# Mutating a minibinder against a Desulfovibrio heme-binding protein

Target, a heme-binding protein from Desulfovibrio: MPAAALLRAAATLLNEAQGDGLAPVCLAVCNRDGQLGLFLRMDAAPVRLIAIAQAKAYTAARLGVSTADFARRLVRDGLTTGDFCDSGLTAMRGGVPLLRDGQVLLGLGISGRSTDADEALALRLRDLLTEELARAEGPQGETLA

Starting design, a 79-residue minibinder: MSSSSSRITIFLTVPAEDADEILREARDIFKDEFGDGVEIRVFAIALDADGDAVEVKNNDGDVYDPDDDESDFAQAAAR

Computed backbone of the complex, before any changes:
């Protein structure tokens, strides 16, 4: 993942989040191994939101599913996060994976608003990153004729 | 004299050889997006070839400020 693509997508997302006048957010991006690649905090976002955004990104990266889907699995199967033997996991919505060729490329996490709003922002971030990756990898402005 | 300004604090992990360029790019990208109304602090967590953090650098020209509110996060992220 090119760092500049991450930074541009995150900047766009945070500008939209600042522009709507709602609560400030934290944003985290993990690689498929759950290692943090990017973290951003809007200043008014409470410090406790730092760990929450990171855990959402981590969970989406390691499990390859949204944290919303993970939460549904826990209810359906009668499990808790502890049953997965990984204290870094969260079932709090707002974590979303970015997949490429059916494999996890990134996990994305947003904290600071309602969990539905956090998930919507995470999905928006995924879409922005997908656009940036297509621009960086494909015939990005190079014309055939 | 903090009028309506907010601050965006950014941590990213990069290969050590890229850290200076990425700090400059991050500042430029966020300044282009937000203009002068938002203070941008960027910290690069520089990784060696084994993926181990060897340094944390900021966009103000020196090593990160250990008295920063996010200092515990910088240590955890560097781990």

The site comprised a target strand, Gly37 to Met42, and a neighbouring target helix, Ala3 to Gln18. The binder's first strand paired with the target strand through backbone hydrogen bonds. Its first helix lay against the target helix, and its second helix reached target Phe39 and Ile50.

All structures and binding effects here were predicted by computation, and none was measured. Each variant was built on the working design, the best up to that point, and compared with it. Residues belong to the binder unless labelled as the target's.

## Variant 1: Arg7 to Val, Ile10 to Tyr, Val14 to Arg, Glu70 to Lys

Predicted affinity was far lower with these mutations, and the starting design was kept. Ile10, in the first strand, had rested on target Leu40, while Glu70, in a loop, had formed a salt bridge with target Arg41. The variant could not be placed reliably. Tyrosine may have crowded the interface, or lysine may have repelled the target arginine, but neither effect was isolated.

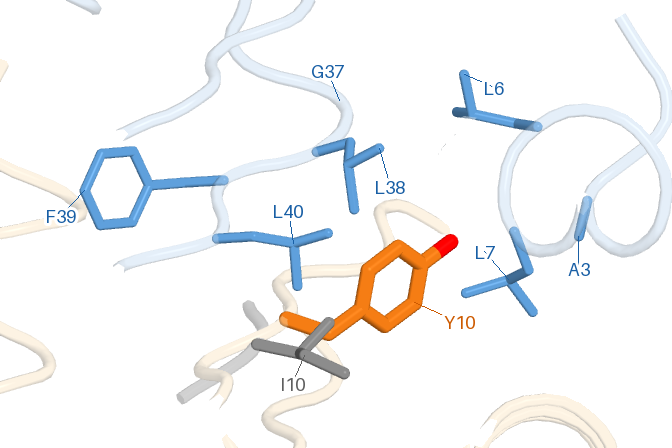
Ile10 to Tyr, with the old side chain gray, the new one orange, and target residues including Leu7, Leu38 and Leu40 blue. These views use one predicted model apiece and draw its polar contacts as dashes; the text follows the consensus of the predictions, so the two can differ.

## Variant 2: Ile8 to Ser, Leu12 to Asp

This pair was predicted to be strongly deleterious and was dropped. From one face of the first strand, Ile8 had contacted target Leu14 and Leu12 had contacted target Leu7. No dependable binding geometry remained, plausibly because serine offered little nonpolar surface and aspartate brought a charge among leucines.

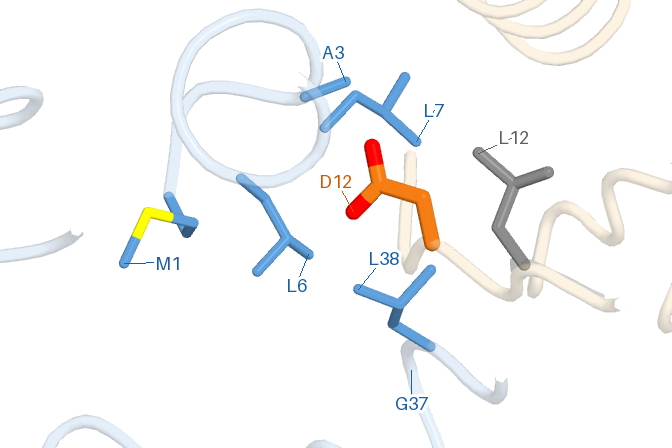
Leu12 to Asp near target Leu6, Leu7 and Leu38.

## Variant 3: Ile29 to Arg, Phe30 to Lys

The modelled interface deteriorated severely, so neither first-helix mutation was kept. Ile29 had covered target Ala4, Leu7 and Arg8, and Phe30 had sat among target Leu7, Ala10, Ala11 and Leu40. The complex was no longer predicted with confidence. Burying positive charges against this largely hydrophobic patch was probably too costly.

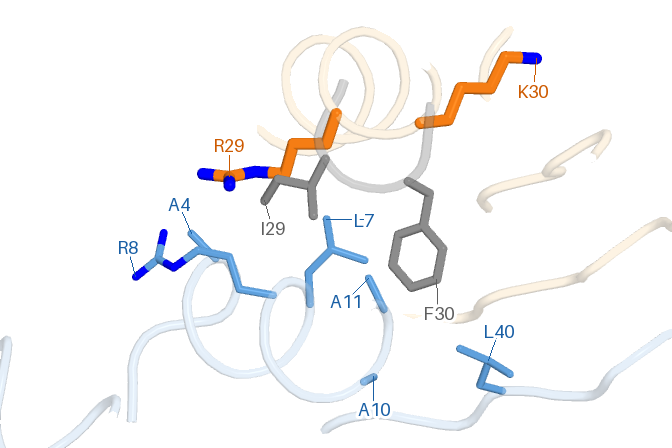
Ile29 to Arg and Phe30 to Lys, with target Leu7, Arg8, Ala11 and Leu40.

## Variant 4: Phe11 to Val, Phe34 to Leu

Together these were predicted to be neutral, and the working design stayed as it was. Val11 preserved both backbone pairing and packing with target Phe39. In the first helix, Phe34 had spanned target Ala11, Leu14, Asn15 and Gln18, whereas leucine reached only the asparagine. Glu33 lost its hydrogen bond to target Asn15, but new packing by Glu33 on target Thr12 and Leu12 on target Leu38 may have compensated.

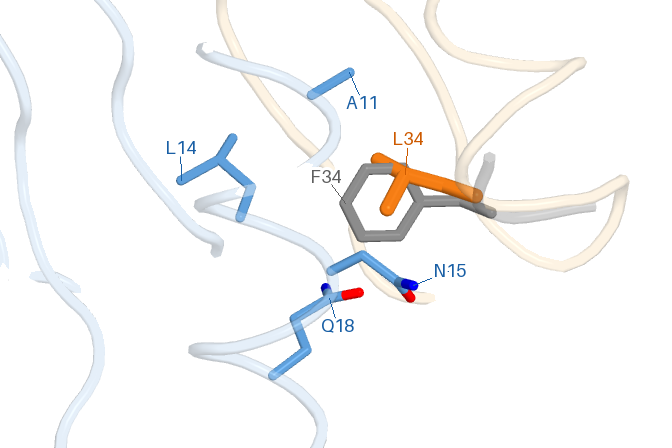
Phe34 to Leu beside target Ala11, Leu14, Asn15 and Gln18.

## Variant 5: Arg7 to Leu, Thr9 to Pro

These strand mutations lowered predicted affinity and were discarded. The backbone hydrogen bonds from position 7 to target Asp43 and from position 9 to target Arg41 both disappeared, and Phe30 lost contact with target Ala10 and Leu40. Proline lacks an amide hydrogen and fits poorly within a sheet, making it the likelier cause.

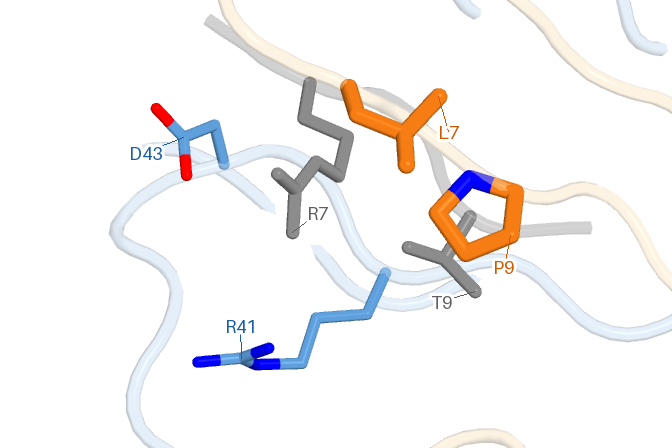
Thr9 to Pro and Arg7 to Leu opposite target Arg41 and Asp43.

## Variant 6: Ala26 to Asn, Phe73 to Tyr

The combination was predicted to be deleterious and was not retained. In the second helix, Tyr73 stayed on target Phe39 and Ile50 and added a hydrogen bond to target Arg41. Asn26, however, put a larger, polar group against target Ala4 and Leu7. This may have unsettled the first helix, since Ile22 lost contact with target Ala3, as did Phe34 with target Gln18.

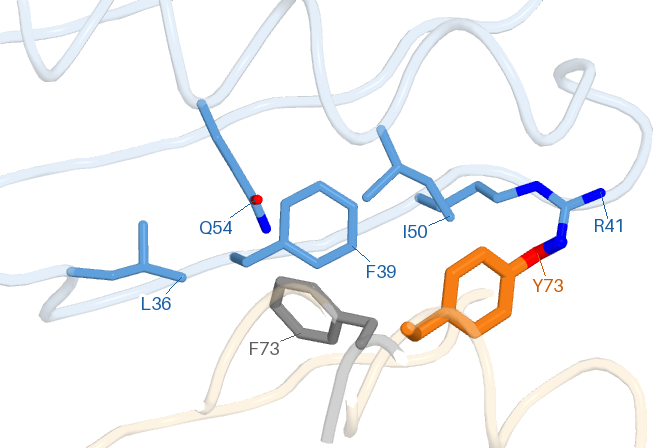
Phe73 to Tyr among target Phe39, Arg41 and Ile50.

## Variant 7: Thr9 to Leu, Thr13 to Pro

The modelled interface deteriorated, and the variant was set aside. Leu9 kept the backbone bond to target Arg41 and added packing against it. Pro13 touched target Leu36 and Gly37 but lost the hydrogen bonds that threonine had made to their backbones. Broken pairing at this end of the strand probably outweighed the added contact.

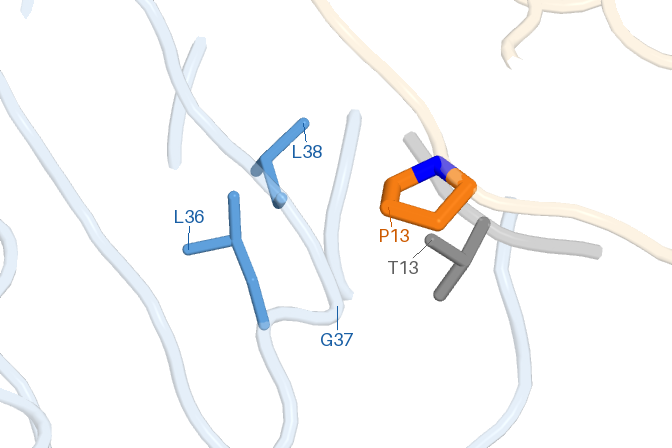
Thr13 to Pro next to target Leu36, Gly37 and Leu38.

## Variant 8: Arg7 to His, Thr9 to Asp, Glu25 to Val, Glu33 to Trp

Predicted affinity was lower, leaving the working design unchanged. His7 and Asp9 maintained strand pairing, and Asp9 gained a salt bridge with target Arg41. In the first helix, Val25 only grazed target Ala4, and Trp33 gave up the hydrogen bond to target Asn15. Ile8 also lost contact with target Leu14. The salt bridge apparently did not offset these losses.

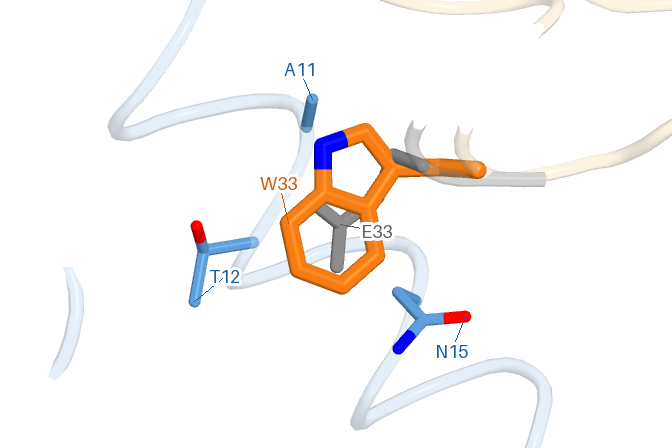
Glu33 to Trp alongside target Ala11, Thr12 and Asn15.

## Variant 9: Arg7 to Leu, Ile10 to Leu, Phe11 to His, Phe30 to Lys

This set was predicted to be highly deleterious and was rejected. Ile10 and Phe30 had shared target Leu40, and Phe11 had lain on target Phe39. No reliable complex emerged to show new contacts. As in variant 3, lysine at the hydrophobic position 30 was a suspect, although the strand mutations could have contributed.

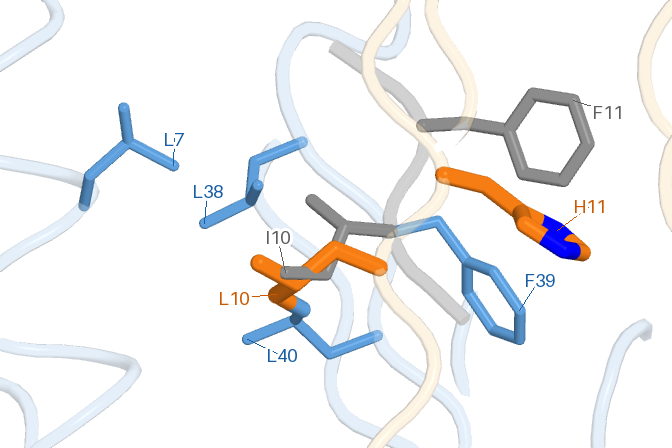
Ile10 to Leu and Phe11 to His near target Leu38, Phe39 and Leu40.

## Variant 10: Val14 to Leu, Phe73 to Leu

The two leucines gave lower predicted affinity and were not adopted. Strand position 14 lost a marginal contact with target Ala3. Leu73 still met target Phe39 and Ile50 and also reached target Arg41. The contacts did not explain the decline, though an aromatic ring may fit better against target Phe39.

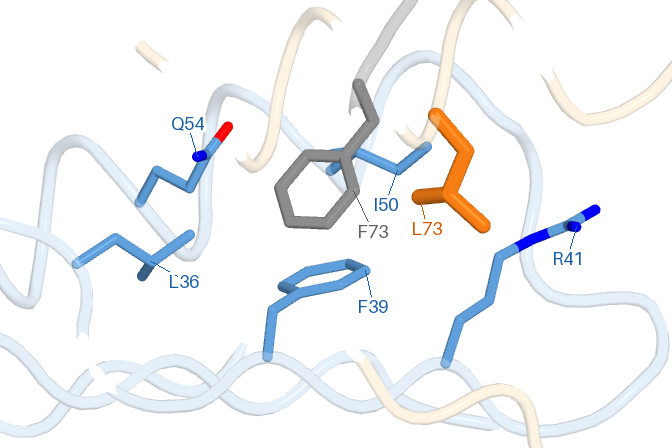
Phe73 to Leu with target Phe39, Arg41 and Ile50.

## Variant 11: Thr13 to Val, Glu25 to Leu

The modelled interface improved, and this became the working design. Glu25 had only brushed target Ala4, whereas leucine packed against target Ala4 and Leu7, plausibly extending the first helix's hydrophobic face even as Ile22 and Ile29 gave up nearby contacts.

Val13, a branched residue suited to strands, lay against target Leu36 and Gly37. It lost the hydrogen bond to the former but kept backbone pairing with the latter, suggesting that pairing had been the more important loss in variant 7. Neither mutation could be credited alone.

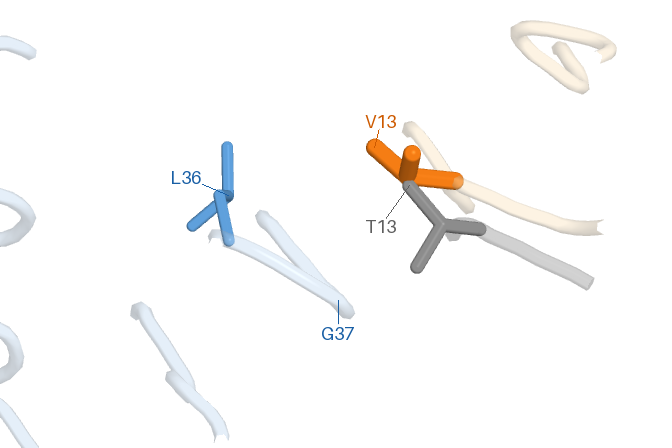
Thr13 to Val beside target Leu36 and Gly37.

## Variant 12: Ser6 to Pro, Phe11 to Val, Ser71 to Phe, Gln75 to Glu

Predicted affinity was higher, and all four mutations were carried forward. The contacts offered no clear reason. Val11 again preserved the interactions with target Phe39, while Phe71 in a loop and Glu75 in the second helix made no lasting target contact. The hydrogen bond from Ser6 to target Gln18 was lost, as was the Glu70 salt bridge with target Arg41. Pro6 may have stiffened the loop preceding the strand.

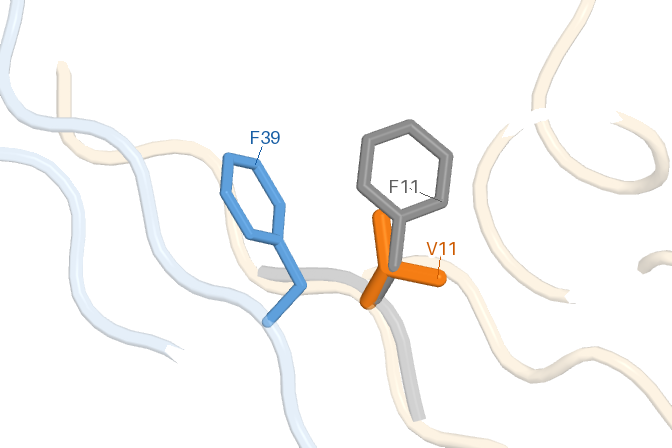
Phe11 to Val against target Phe39.

## Variant 13: Thr9 to Leu, Val38 to Thr

This pair was predicted to be beneficial and joined the working design. Leu9 retained backbone pairing and added packing with target Arg41, whose aliphatic stem can suit a nonpolar neighbour. Phe73 gained contact with target Leu36. Loop position 38 still only skimmed target Gln18, so Leu9 seemed the likelier contributor, further implicating proline in variant 7.

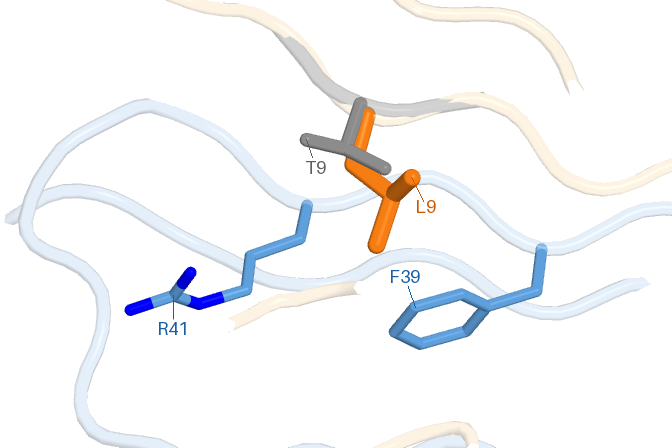
Thr9 to Leu near target Phe39 and Arg41.

## Variant 14: Ile8 to Met, Ile10 to Arg, Phe30 to Val, Glu33 to Arg

Predicted affinity was much lower, and none of these was kept. The original residues had engaged target Leu14, Leu40, Ala11 and Asn15, among others, and the variant had no trustworthy placement. Adding a charge at position 10 while shrinking Phe30 probably disrupted the hydrophobic cluster around target Leu40.

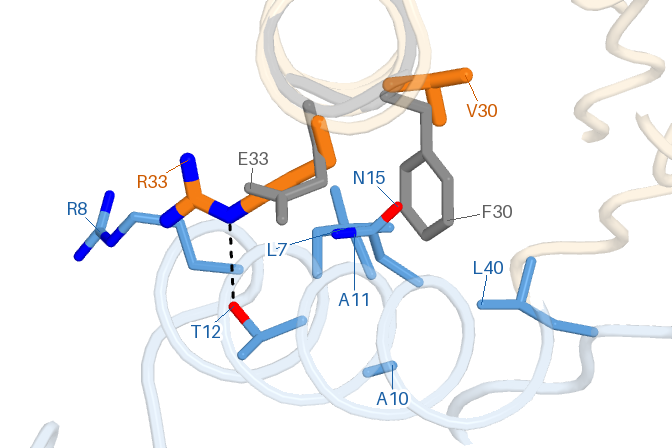
Glu33 to Arg and Phe30 to Val, with target Leu7, Ala11, Asn15 and Leu40.

## Variant 15: Ile10 to Val, Arg79 to Tyr

Predicted affinity was essentially unchanged, so the working design stood. Val10 still packed against target Leu40, suggesting that a slightly smaller branched side chain sufficed. At the C terminus, Tyr79 gave up only a faint contact with target Arg41.

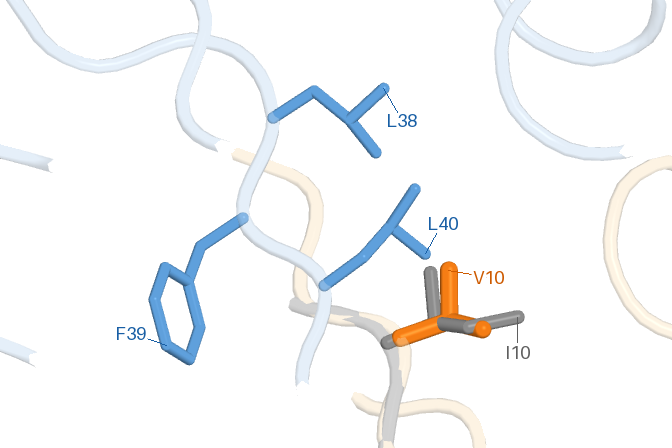
Ile10 to Val opposite target Leu38, Phe39 and Leu40.

## Variant 16: Ser5 to Lys, Ala76 to Val

The modelled interface improved, and both mutations were retained. Neither Lys5, in the opening loop, nor Val76, in the second helix, touched the target consistently. The Ala78 backbone gained a hydrogen bond to target Arg41, while Leu9 lost its packing there. The benefit may have been indirect, perhaps through a shift of the helix end.

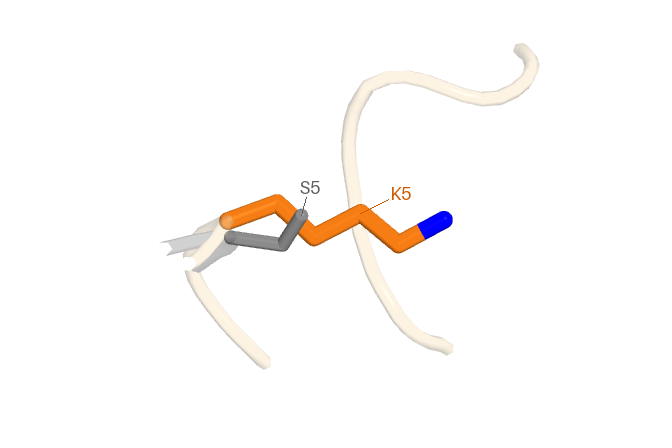
Ser5 to Lys, with no target residue close enough to be drawn.

## Variant 17: Ile8 to Ala, Ala77 to Val

These mutations were predicted to be deleterious and were dropped. Ala77, in the second helix, had nestled against target Phe39 and Ile50, its backbone bonded to target Arg41. Valine lost all of this, perhaps for lack of room. In the strand, Ala8 contacted target Leu14 and Leu40, but Ile29 parted from target Ala4 and Phe30 from target Ala10 and Leu40. Either mutation could have been responsible.

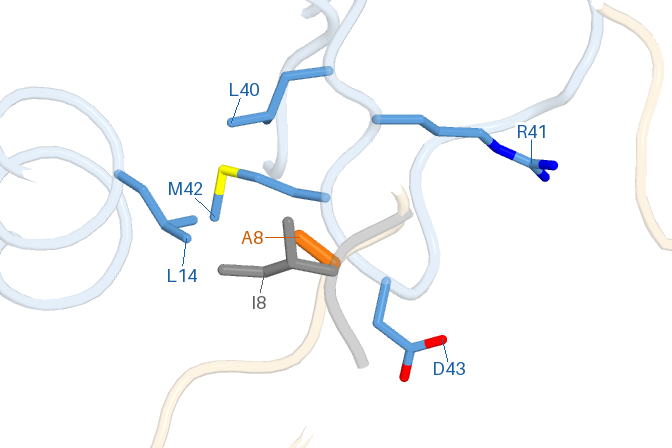
Ile8 to Ala near target Leu14, Leu40 and Met42.

## The resulting design

Variant 16 was the best overall, with a confidently modelled interface and far higher predicted affinity than the starting design. It combined the mutations of variants 11, 12, 13 and 16.

Final sequence: MSSSKPRILIVLVVPAEDADEILRLARDIFKDEFGDGTEIRVFAIALDADGDAVEVKNNDGDVYDPDDDEFDFAEVAAR

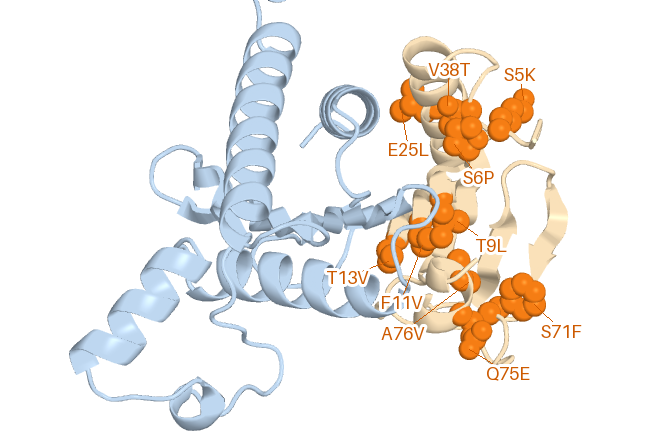
The whole final complex, with the target pale blue, the binder pale orange and side chains that differ from the start as orange spheres.

## What this target wants from a binder

The predictions favored an unbroken strand pairing positions 7, 9, 11 and 13 with target Asp43, Arg41, Phe39 and Gly37. Leucine suited position 9, and valine suited 11 and 13. On the strand's other face, hydrophobic Ile8, Ile10 and Leu12 met target Leu14, Leu40 and Leu38, with valine tolerated at 10.

Against the target helix, the models favored a nonpolar surface of Leu25, Ala26, Ile29, Phe30 and Phe34, bordered by Glu33 bonding to target Asn15. Leucine was tolerated at 34. Over target Phe39 and Ile50, they favored Phe73 and a small Ala77, with the backbone of positions 77 and 78 bonding to target Arg41.

Because mutations were always combined, the cautions remain inferences. The predictions argued most strongly against charged or polar residues at positions 8, 10, 12, 29 and 30, and also against proline within the paired strand and extra bulk at 26 or 77. A new side-chain hydrogen bond or salt bridge to target Arg41 did not rescue variants that lost packing elsewhere.